# Editing a nanobody against a RelE/ParE family toxin

Our target was a type II toxin-antitoxin system RelE/ParE family toxin from Phaeodactylibacter.

Target sequence: MVKKYKVRITPKARQDLSQIVQYLRRSESNTVATNVKRGIMEAIGRLETYPESHEAFKEISTEQVVFRRMLKWEYKIVYTVDKEELVVLVVKIYHSHQRQEEIIDELKS

Starting nanobody, numbered sequentially along its chain: DVQLQASGGGSVQAGGSLRLSCVASQNILSFFTLGWYRQVPGSQRERVALIFGDVTNYAGSVEGRFTISRDNAKNSIYLQMNNLKPEDSAVYYCRAGNQNSYWGQGTQVTVSS

Modelled complex:
């Protein structure tokens, strides 16, 4: 049977999304910002099935915490999976052009 | 490894209250599913309460009486237990779960009639 995960977005990741949307509203349009927000939220929703099908984010994963990452357009979505309680937590959302070292440092702090 | 230290158990009369605490050794609880579980000798450990993101979930037998919460600044998880019943007697364990599960050592709760 296909296991269905409860998918939640942490406060930090919600802040990330808000900042992306606000940036797009200023730099593009309300229409672009709305479409991007919707697309990211739809991609996150799909993690309720097969959340482990995406590659582990080994650069930031530790013995204690395994992070996974998926791509939607130019945006990367970082999350964790609890297979025992069937929970996915989205912990970071960032644009591909943001420096990876800064993202790694943020998640390790 | 993530180390969890549980405390706050004890003996109370039925109808009483207890507050359990669980302190993590590292500031990483925001990446985990957090919960309290309980076990009576000879039985499987059962889920009591979960917190993940901004959502809480409770076993039906404790809903309305128990409240899970967390304080990320203190690396702590709590379980407030009100209107305790003899059937709530068990060893209570906290858990932090990601790909791996980390468990506290347990704290005994005993409720007398």

Every structure and every effect on binding described here came from computational prediction, not from laboratory measurement.

## Step 1: Phe31Tyr/Arg95Thr

We began with Phe31Tyr/Arg95Thr, and the predicted effect was strongly negative. The binder's Phe31, in CDR1, had nestled against the target's Phe67, Val91 and Leu107, while Arg95, in CDR3, had formed salt bridges with target Asp82 and Glu84. After the edits, the nanobody could not be placed reliably, so we had no new contacts to inspect. Removing a positive charge beside those acids was a plausible cause, though this pair alone could not establish it.

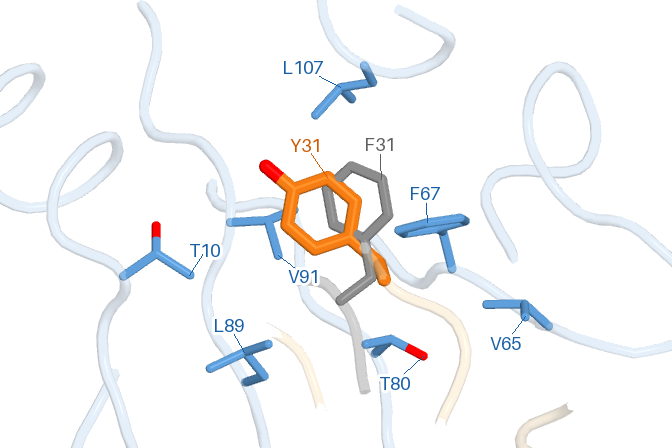
Phe31Tyr near target Phe67, Val91 and Leu107, with the old side chain gray, the new one orange and target residues blue. Throughout, dashed lines are the polar contacts of just the one model drawn; a bond that most other predictions lack is treated as absent in the text.

## Step 2: Phe31Leu/Leu50Phe

Phe31Leu/Leu50Phe, also made on the starting design, had a strongly negative predicted effect. Leu31 still met target Phe67 and Val91, but lost Leu107 and the backbone hydrogen bond to Thr80. In CDR2, Leu50 had rested against target Glu85, whereas the bulkier phenylalanine only grazed Glu85 and Val87. Both replacements were hydrophobic, which suggested that shape mattered at one or both sites.

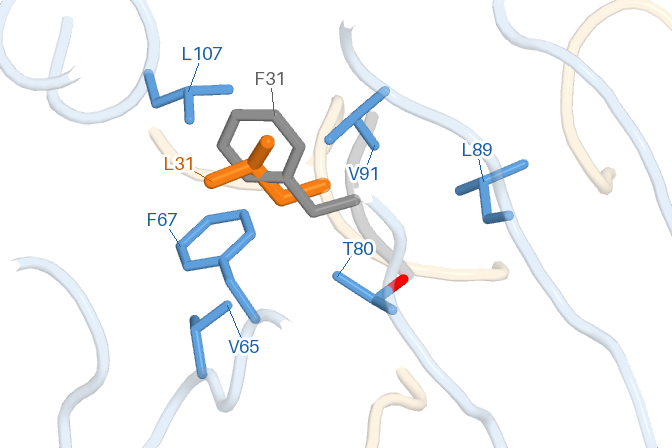
Phe31Leu among target Phe67, Thr80, Val91 and Leu107.

## Step 3: Ser30Arg

With Ser30Arg in CDR1, the predicted effect was positive. Serine had only brushed target Thr10 and Leu89. Arginine hydrogen-bonded to the backbone of Leu107 and Ser109 at the target's C-terminus, so its long reach and hydrogen-bond donors probably explained the gain. Elsewhere, binder Ile28 met target Val65, and binder Gln99 gained a hydrogen bond to Arg68. This design became the parent sequence, our running best.

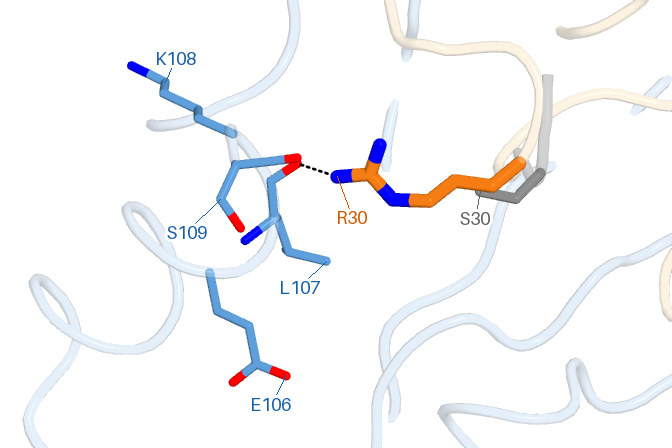
Ser30Arg beside target Glu106, Leu107, Lys108 and Ser109.

## Step 4: Leu50Tyr/Tyr102Thr

Next came Leu50Tyr/Tyr102Thr, whose predicted effect was strongly negative. Tyr50 gave up leucine's contact with target Glu85 and merely skimmed Lys6. In CDR3, Tyr102 had lain against target Gln64 and hydrogen-bonded to the Glu63 backbone, but the shorter threonine found no lasting partner. Either loss could have been responsible, and we kept neither edit.

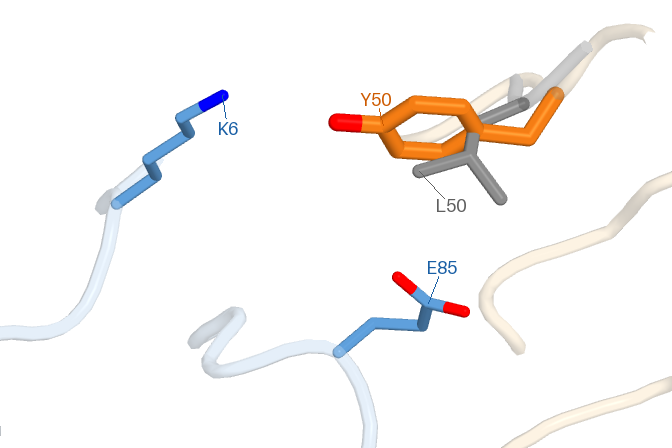
Leu50Tyr with target Lys6 and Glu85.

## Step 5: Phe31Val/Leu50Arg

For Phe31Val/Leu50Arg, the prediction was a large negative effect. Val31 retained target Phe67 and Val91 but missed Val65 and Leu107, both reached by phenylalanine in the parent sequence. Arg50 formed a salt bridge with target Glu85 and a hydrogen bond to its backbone, while binder Asn98 lost its bond to the Val66 backbone. An attractive new charge pair was evidently not enough to carry this design.

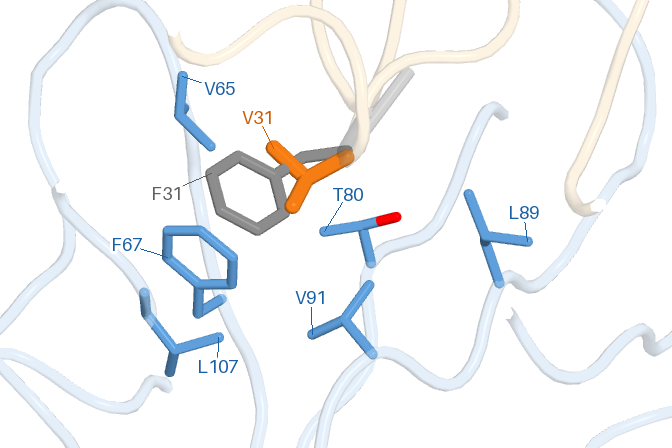
Phe31Val among target Val65, Phe67, Val91 and Leu107.

## Step 6: Phe31Ile

Phe31Ile came alone, and its predicted effect was negative. Like valine, isoleucine held on to target Phe67, Val91 and Thr80 while losing Val65 and Leu107. Binder Ile28 also left Val65, although Phe52 picked up target Leu89. The likely lesson was that a smaller, branched side chain could not span this hydrophobic patch as an aromatic ring did. Phe31 stayed.

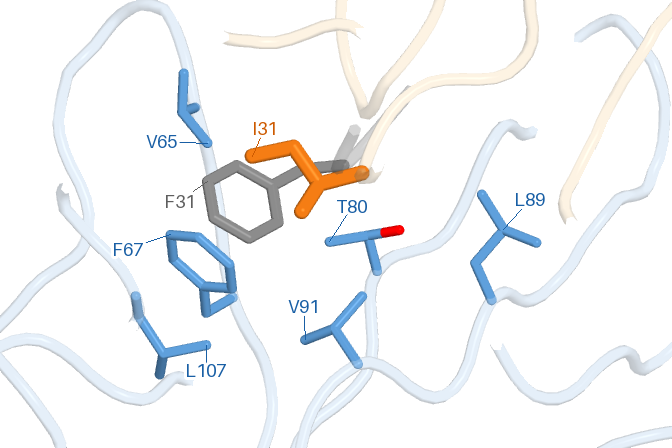
Phe31Ile with target Val65, Phe67, Val91 and Leu107.

## Step 7: Val55Thr/Asn57Glu

The CDR2 pair Val55Thr/Asn57Glu produced a positive predicted effect. Val55 had leaned against target Arg8, and threonine, similar in size but carrying a hydroxyl, hydrogen-bonded to it. Asn57 had lacked a stable partner, whereas glutamate formed a salt bridge with target Lys6. Both edits appeared to suit this basic strand, though we could not divide the credit. Both entered the parent sequence.

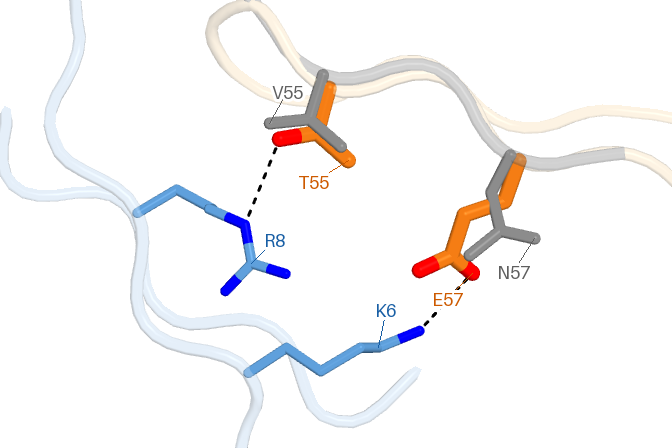
Val55Thr/Asn57Glu beside target Lys6 and Arg8.

## Step 8: Phe31Tyr/Gln99Ala

The predicted effect of Phe31Tyr/Gln99Ala was roughly neutral. Tyr31 preserved phenylalanine's contacts and added a hydrogen bond to the backbone of target Leu107. In CDR3, Ala99 lost the hydrogen bond to target Arg68 but kept the Val66 contact and the backbone pairing with Val81. A gain might have offset a loss, or neither might have mattered much. The parent sequence stood.

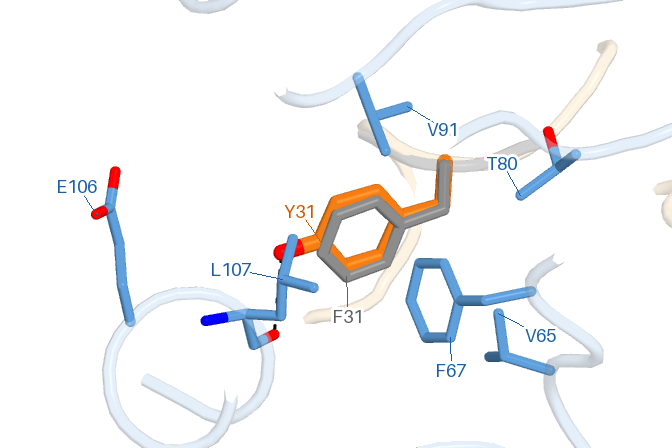
Phe31Tyr among target Val65, Phe67, Val91 and Leu107.

## Step 9: Leu50Asn/Arg95His

Leu50Asn/Arg95His came out with a negative predicted effect. Asn50 made no consistent contact with the target. His95, shorter than arginine and usually uncharged, lost the salt bridges to target Asp82 and Glu84 and only brushed Asp82 and Glu85. Contacts along CDR2 shifted too: Glu57 gained a salt bridge to target Arg8 as Thr55 lost its bond there. A poorer fit to the acidic patch seemed the likeliest explanation, and both edits were dropped.

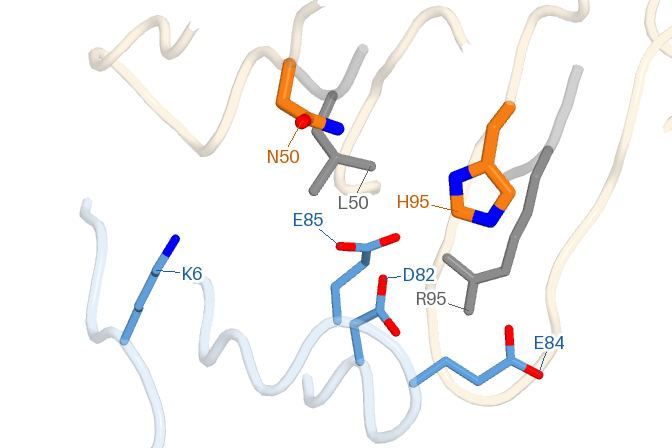
Leu50Asn/Arg95His with target Lys6, Asp82, Glu84 and Glu85.

## Step 10: Phe31Tyr

On its own, Phe31Tyr had an essentially neutral predicted effect. The ring again covered target Val65, Phe67, Val91 and Leu107, and the extra hydrogen bond to the Leu107 backbone brought no clear benefit. We kept phenylalanine. This tolerance pointed to Arg95Thr as the probable trouble in step 1, although the parent sequence had changed since then.

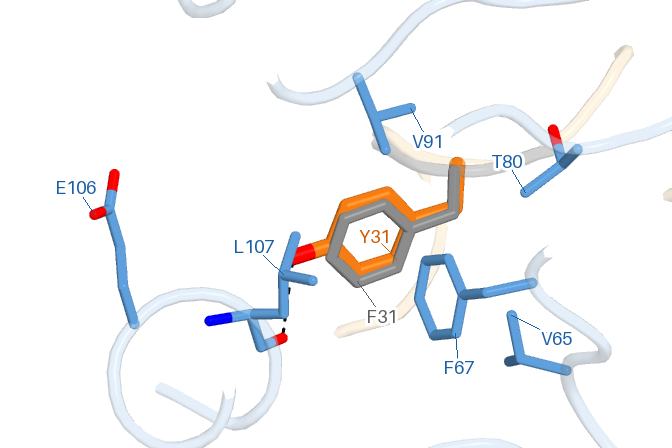
Phe31Tyr near target Phe67, Thr80, Val91 and Leu107.

## Step 11: Thr55Ala/Asn98Tyr

With Thr55Ala/Asn98Tyr, we saw a strongly negative predicted effect. Ala55 could no longer hydrogen-bond to target Arg8. In CDR3, Tyr98 kept asparagine's interactions with target Val65 and the Val66 backbone, and spread across Gln64 and Val66. But binder Gln99 lost its contact with Val66, and Tyr102 its bond to the Glu63 backbone. The large ring may have displaced its neighbors, though that could not be separated from the loss at position 55.

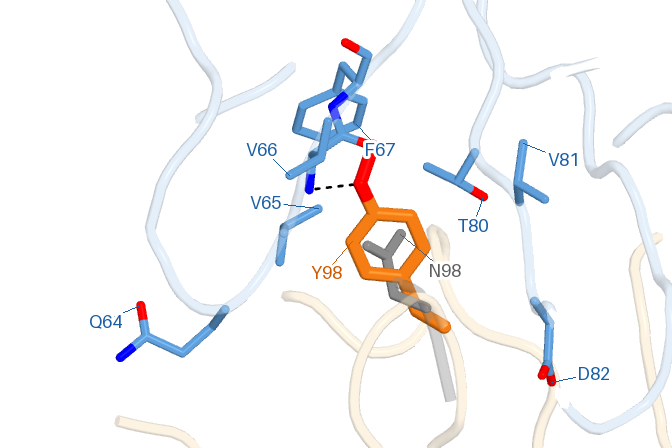
Asn98Tyr beside target Gln64, Val65 and Val66.

## Step 12: Asn100Tyr

Asn100Tyr, in CDR3, was about neutral in its predicted effect. Asparagine had hydrogen-bonded to the backbone of target Glu63, which tyrosine only grazed. That bond apparently contributed little, and the parent sequence remained as it was.

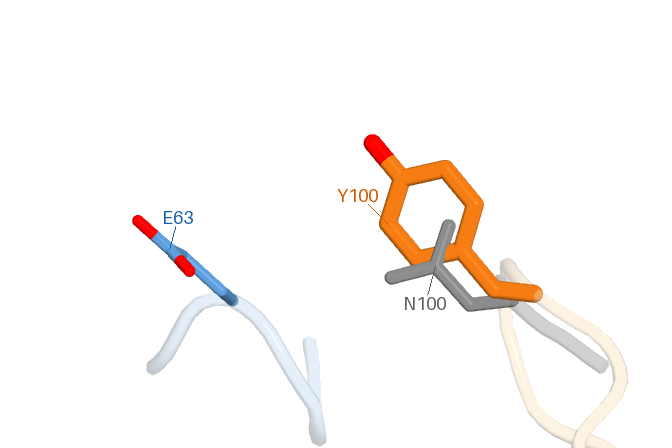
Asn100Tyr next to target Glu63.

## Step 13: Gln99Ala

For Gln99Ala alone, the predicted effect was again close to neutral. The hydrogen bond to target Arg68 disappeared, while the Val66 contact and backbone pairing with Val81 survived. Together with step 8, this suggested that glutamine's amide was dispensable, but alanine offered no advantage and was not retained.

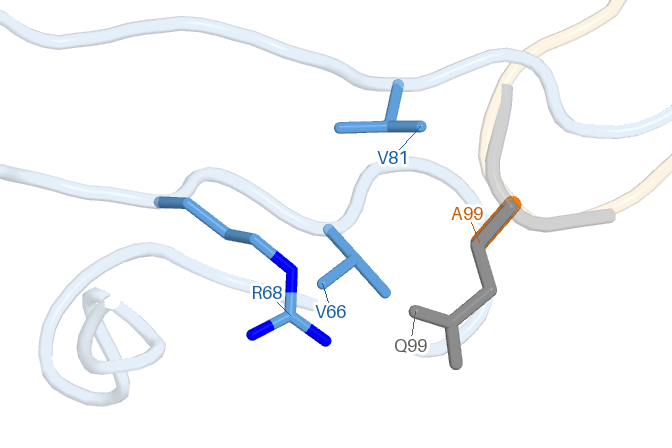
Gln99Ala with target Val66, Arg68 and Val81.

## Step 14: Phe32Asp/Thr33Ala

Back in CDR1, Phe32Asp/Thr33Ala gave a large negative predicted effect. Phe32 had sat against target Val65, and Thr33 had hydrogen-bonded to Asp82 while touching Glu85. The edited nanobody adopted a different pose, with Asp32 bonded to the target's His95 and Ala33 lacking a regular partner. Putting a charge at a hydrophobic contact, removing the hydroxyl, or both may have undermined the original arrangement.

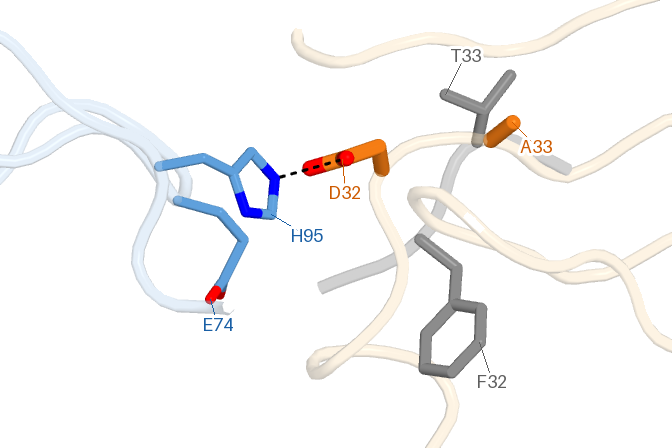
Phe32Asp/Thr33Ala with target Glu74 and His95, the old binder laid onto the new pose.

## Step 15: Gly97Val

The single CDR3 edit Gly97Val had a strongly negative predicted effect. Glycine had scarcely met target Asp82, whereas valine pressed against it. Binder Arg95 then lost its salt bridge to Asp82 and gained one to Glu85, and framework Arg47 came close to the like charge of target Lys6. The added bulk seemed to disturb the surrounding charge network, so glycine stayed.

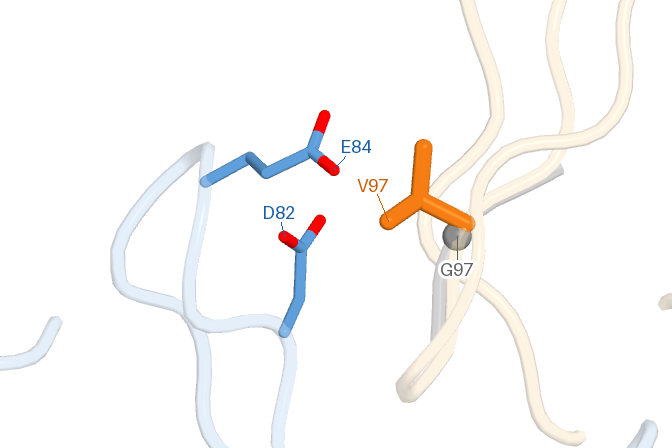
Gly97Val beside target Asp82 and Glu84.

## Step 16: Gly53Ala/Asn98Ser

The predicted effect of Gly53Ala/Asn98Ser was positive. In CDR2, Gly53 had lightly touched target Leu89, and alanine also brushed Arg8, Ile9 and Thr10. Ser98 gave up asparagine's contacts with target Val65 and Val66 for faint ones from Thr80 to Lys83, while binder Tyr102 gained a hydrogen bond to the Gln64 backbone. These contacts did not clearly explain the gain or single out either edit. Both were carried forward.

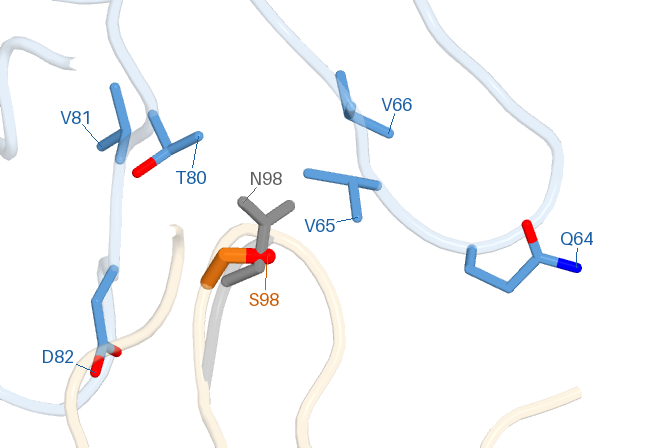
Asn98Ser among target Val65, Val66, Thr80 and Asp82.

## Ser30Arg/Gly53Ala/Val55Thr/Asn57Glu/Asn98Ser

These edits together made the best design. Relative to the start, their predicted effect was strongly positive, and the interface was modelled with confidence.

Final sequence: DVQLQASGGGSVQAGGSLRLSCVASQNILRFFTLGWYRQVPGSQRERVALIFADTTEYAGSVEGRFTISRDNAKNSIYLQMNNLKPEDSAVYYCRAGSQNSYWGQGTQVTVSS

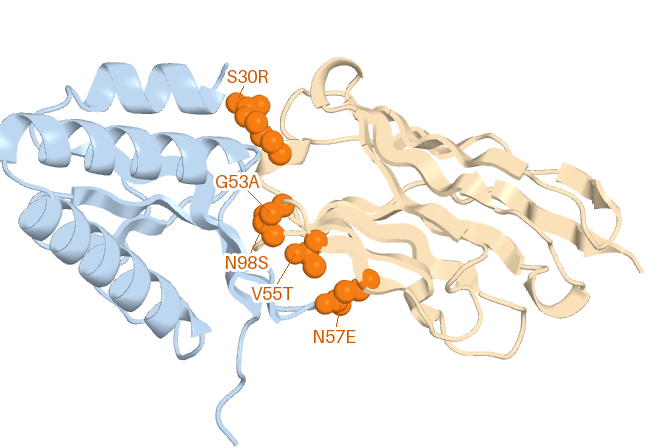
The whole final complex, with the target pale blue, the binder pale orange and side chains that differ from the start as orange spheres.

So what did this target want? The predictions favored an aromatic ring at binder position 31, phenylalanine or tyrosine, across target Val65, Phe67, Val91 and Leu107. Next door, they favored arginine at 30, long enough to reach the target's C-terminal backbone. Binder Phe32 and Tyr102 supplied further contacts at Val65 and Gln64.

They also favored complementary polar surfaces. The target's acidic Asp82, Glu84 and Glu85 were met by binder Arg95 and Arg47, with hydroxyls from Thr33, Tyr37 and Ser101. Its basic Lys6 and Arg8 were met by binder Glu57 and Thr55. Small residues did well nearby: glycine at 97, and alanine at 53 paired with serine at 98. Positions 99 and 100 tolerated the replacements tried.

The predictions argued against smaller aliphatic residues at 31 and added bulk at 97. Designs replacing Leu50, Arg95, Tyr102 or Phe32 and Thr33, or placing tyrosine at 98, also fared poorly, although those edits always came in pairs. Overall, the favored binder added polar contacts while leaving the aromatic contact at 31 and the salt bridges to the acidic patch undisturbed.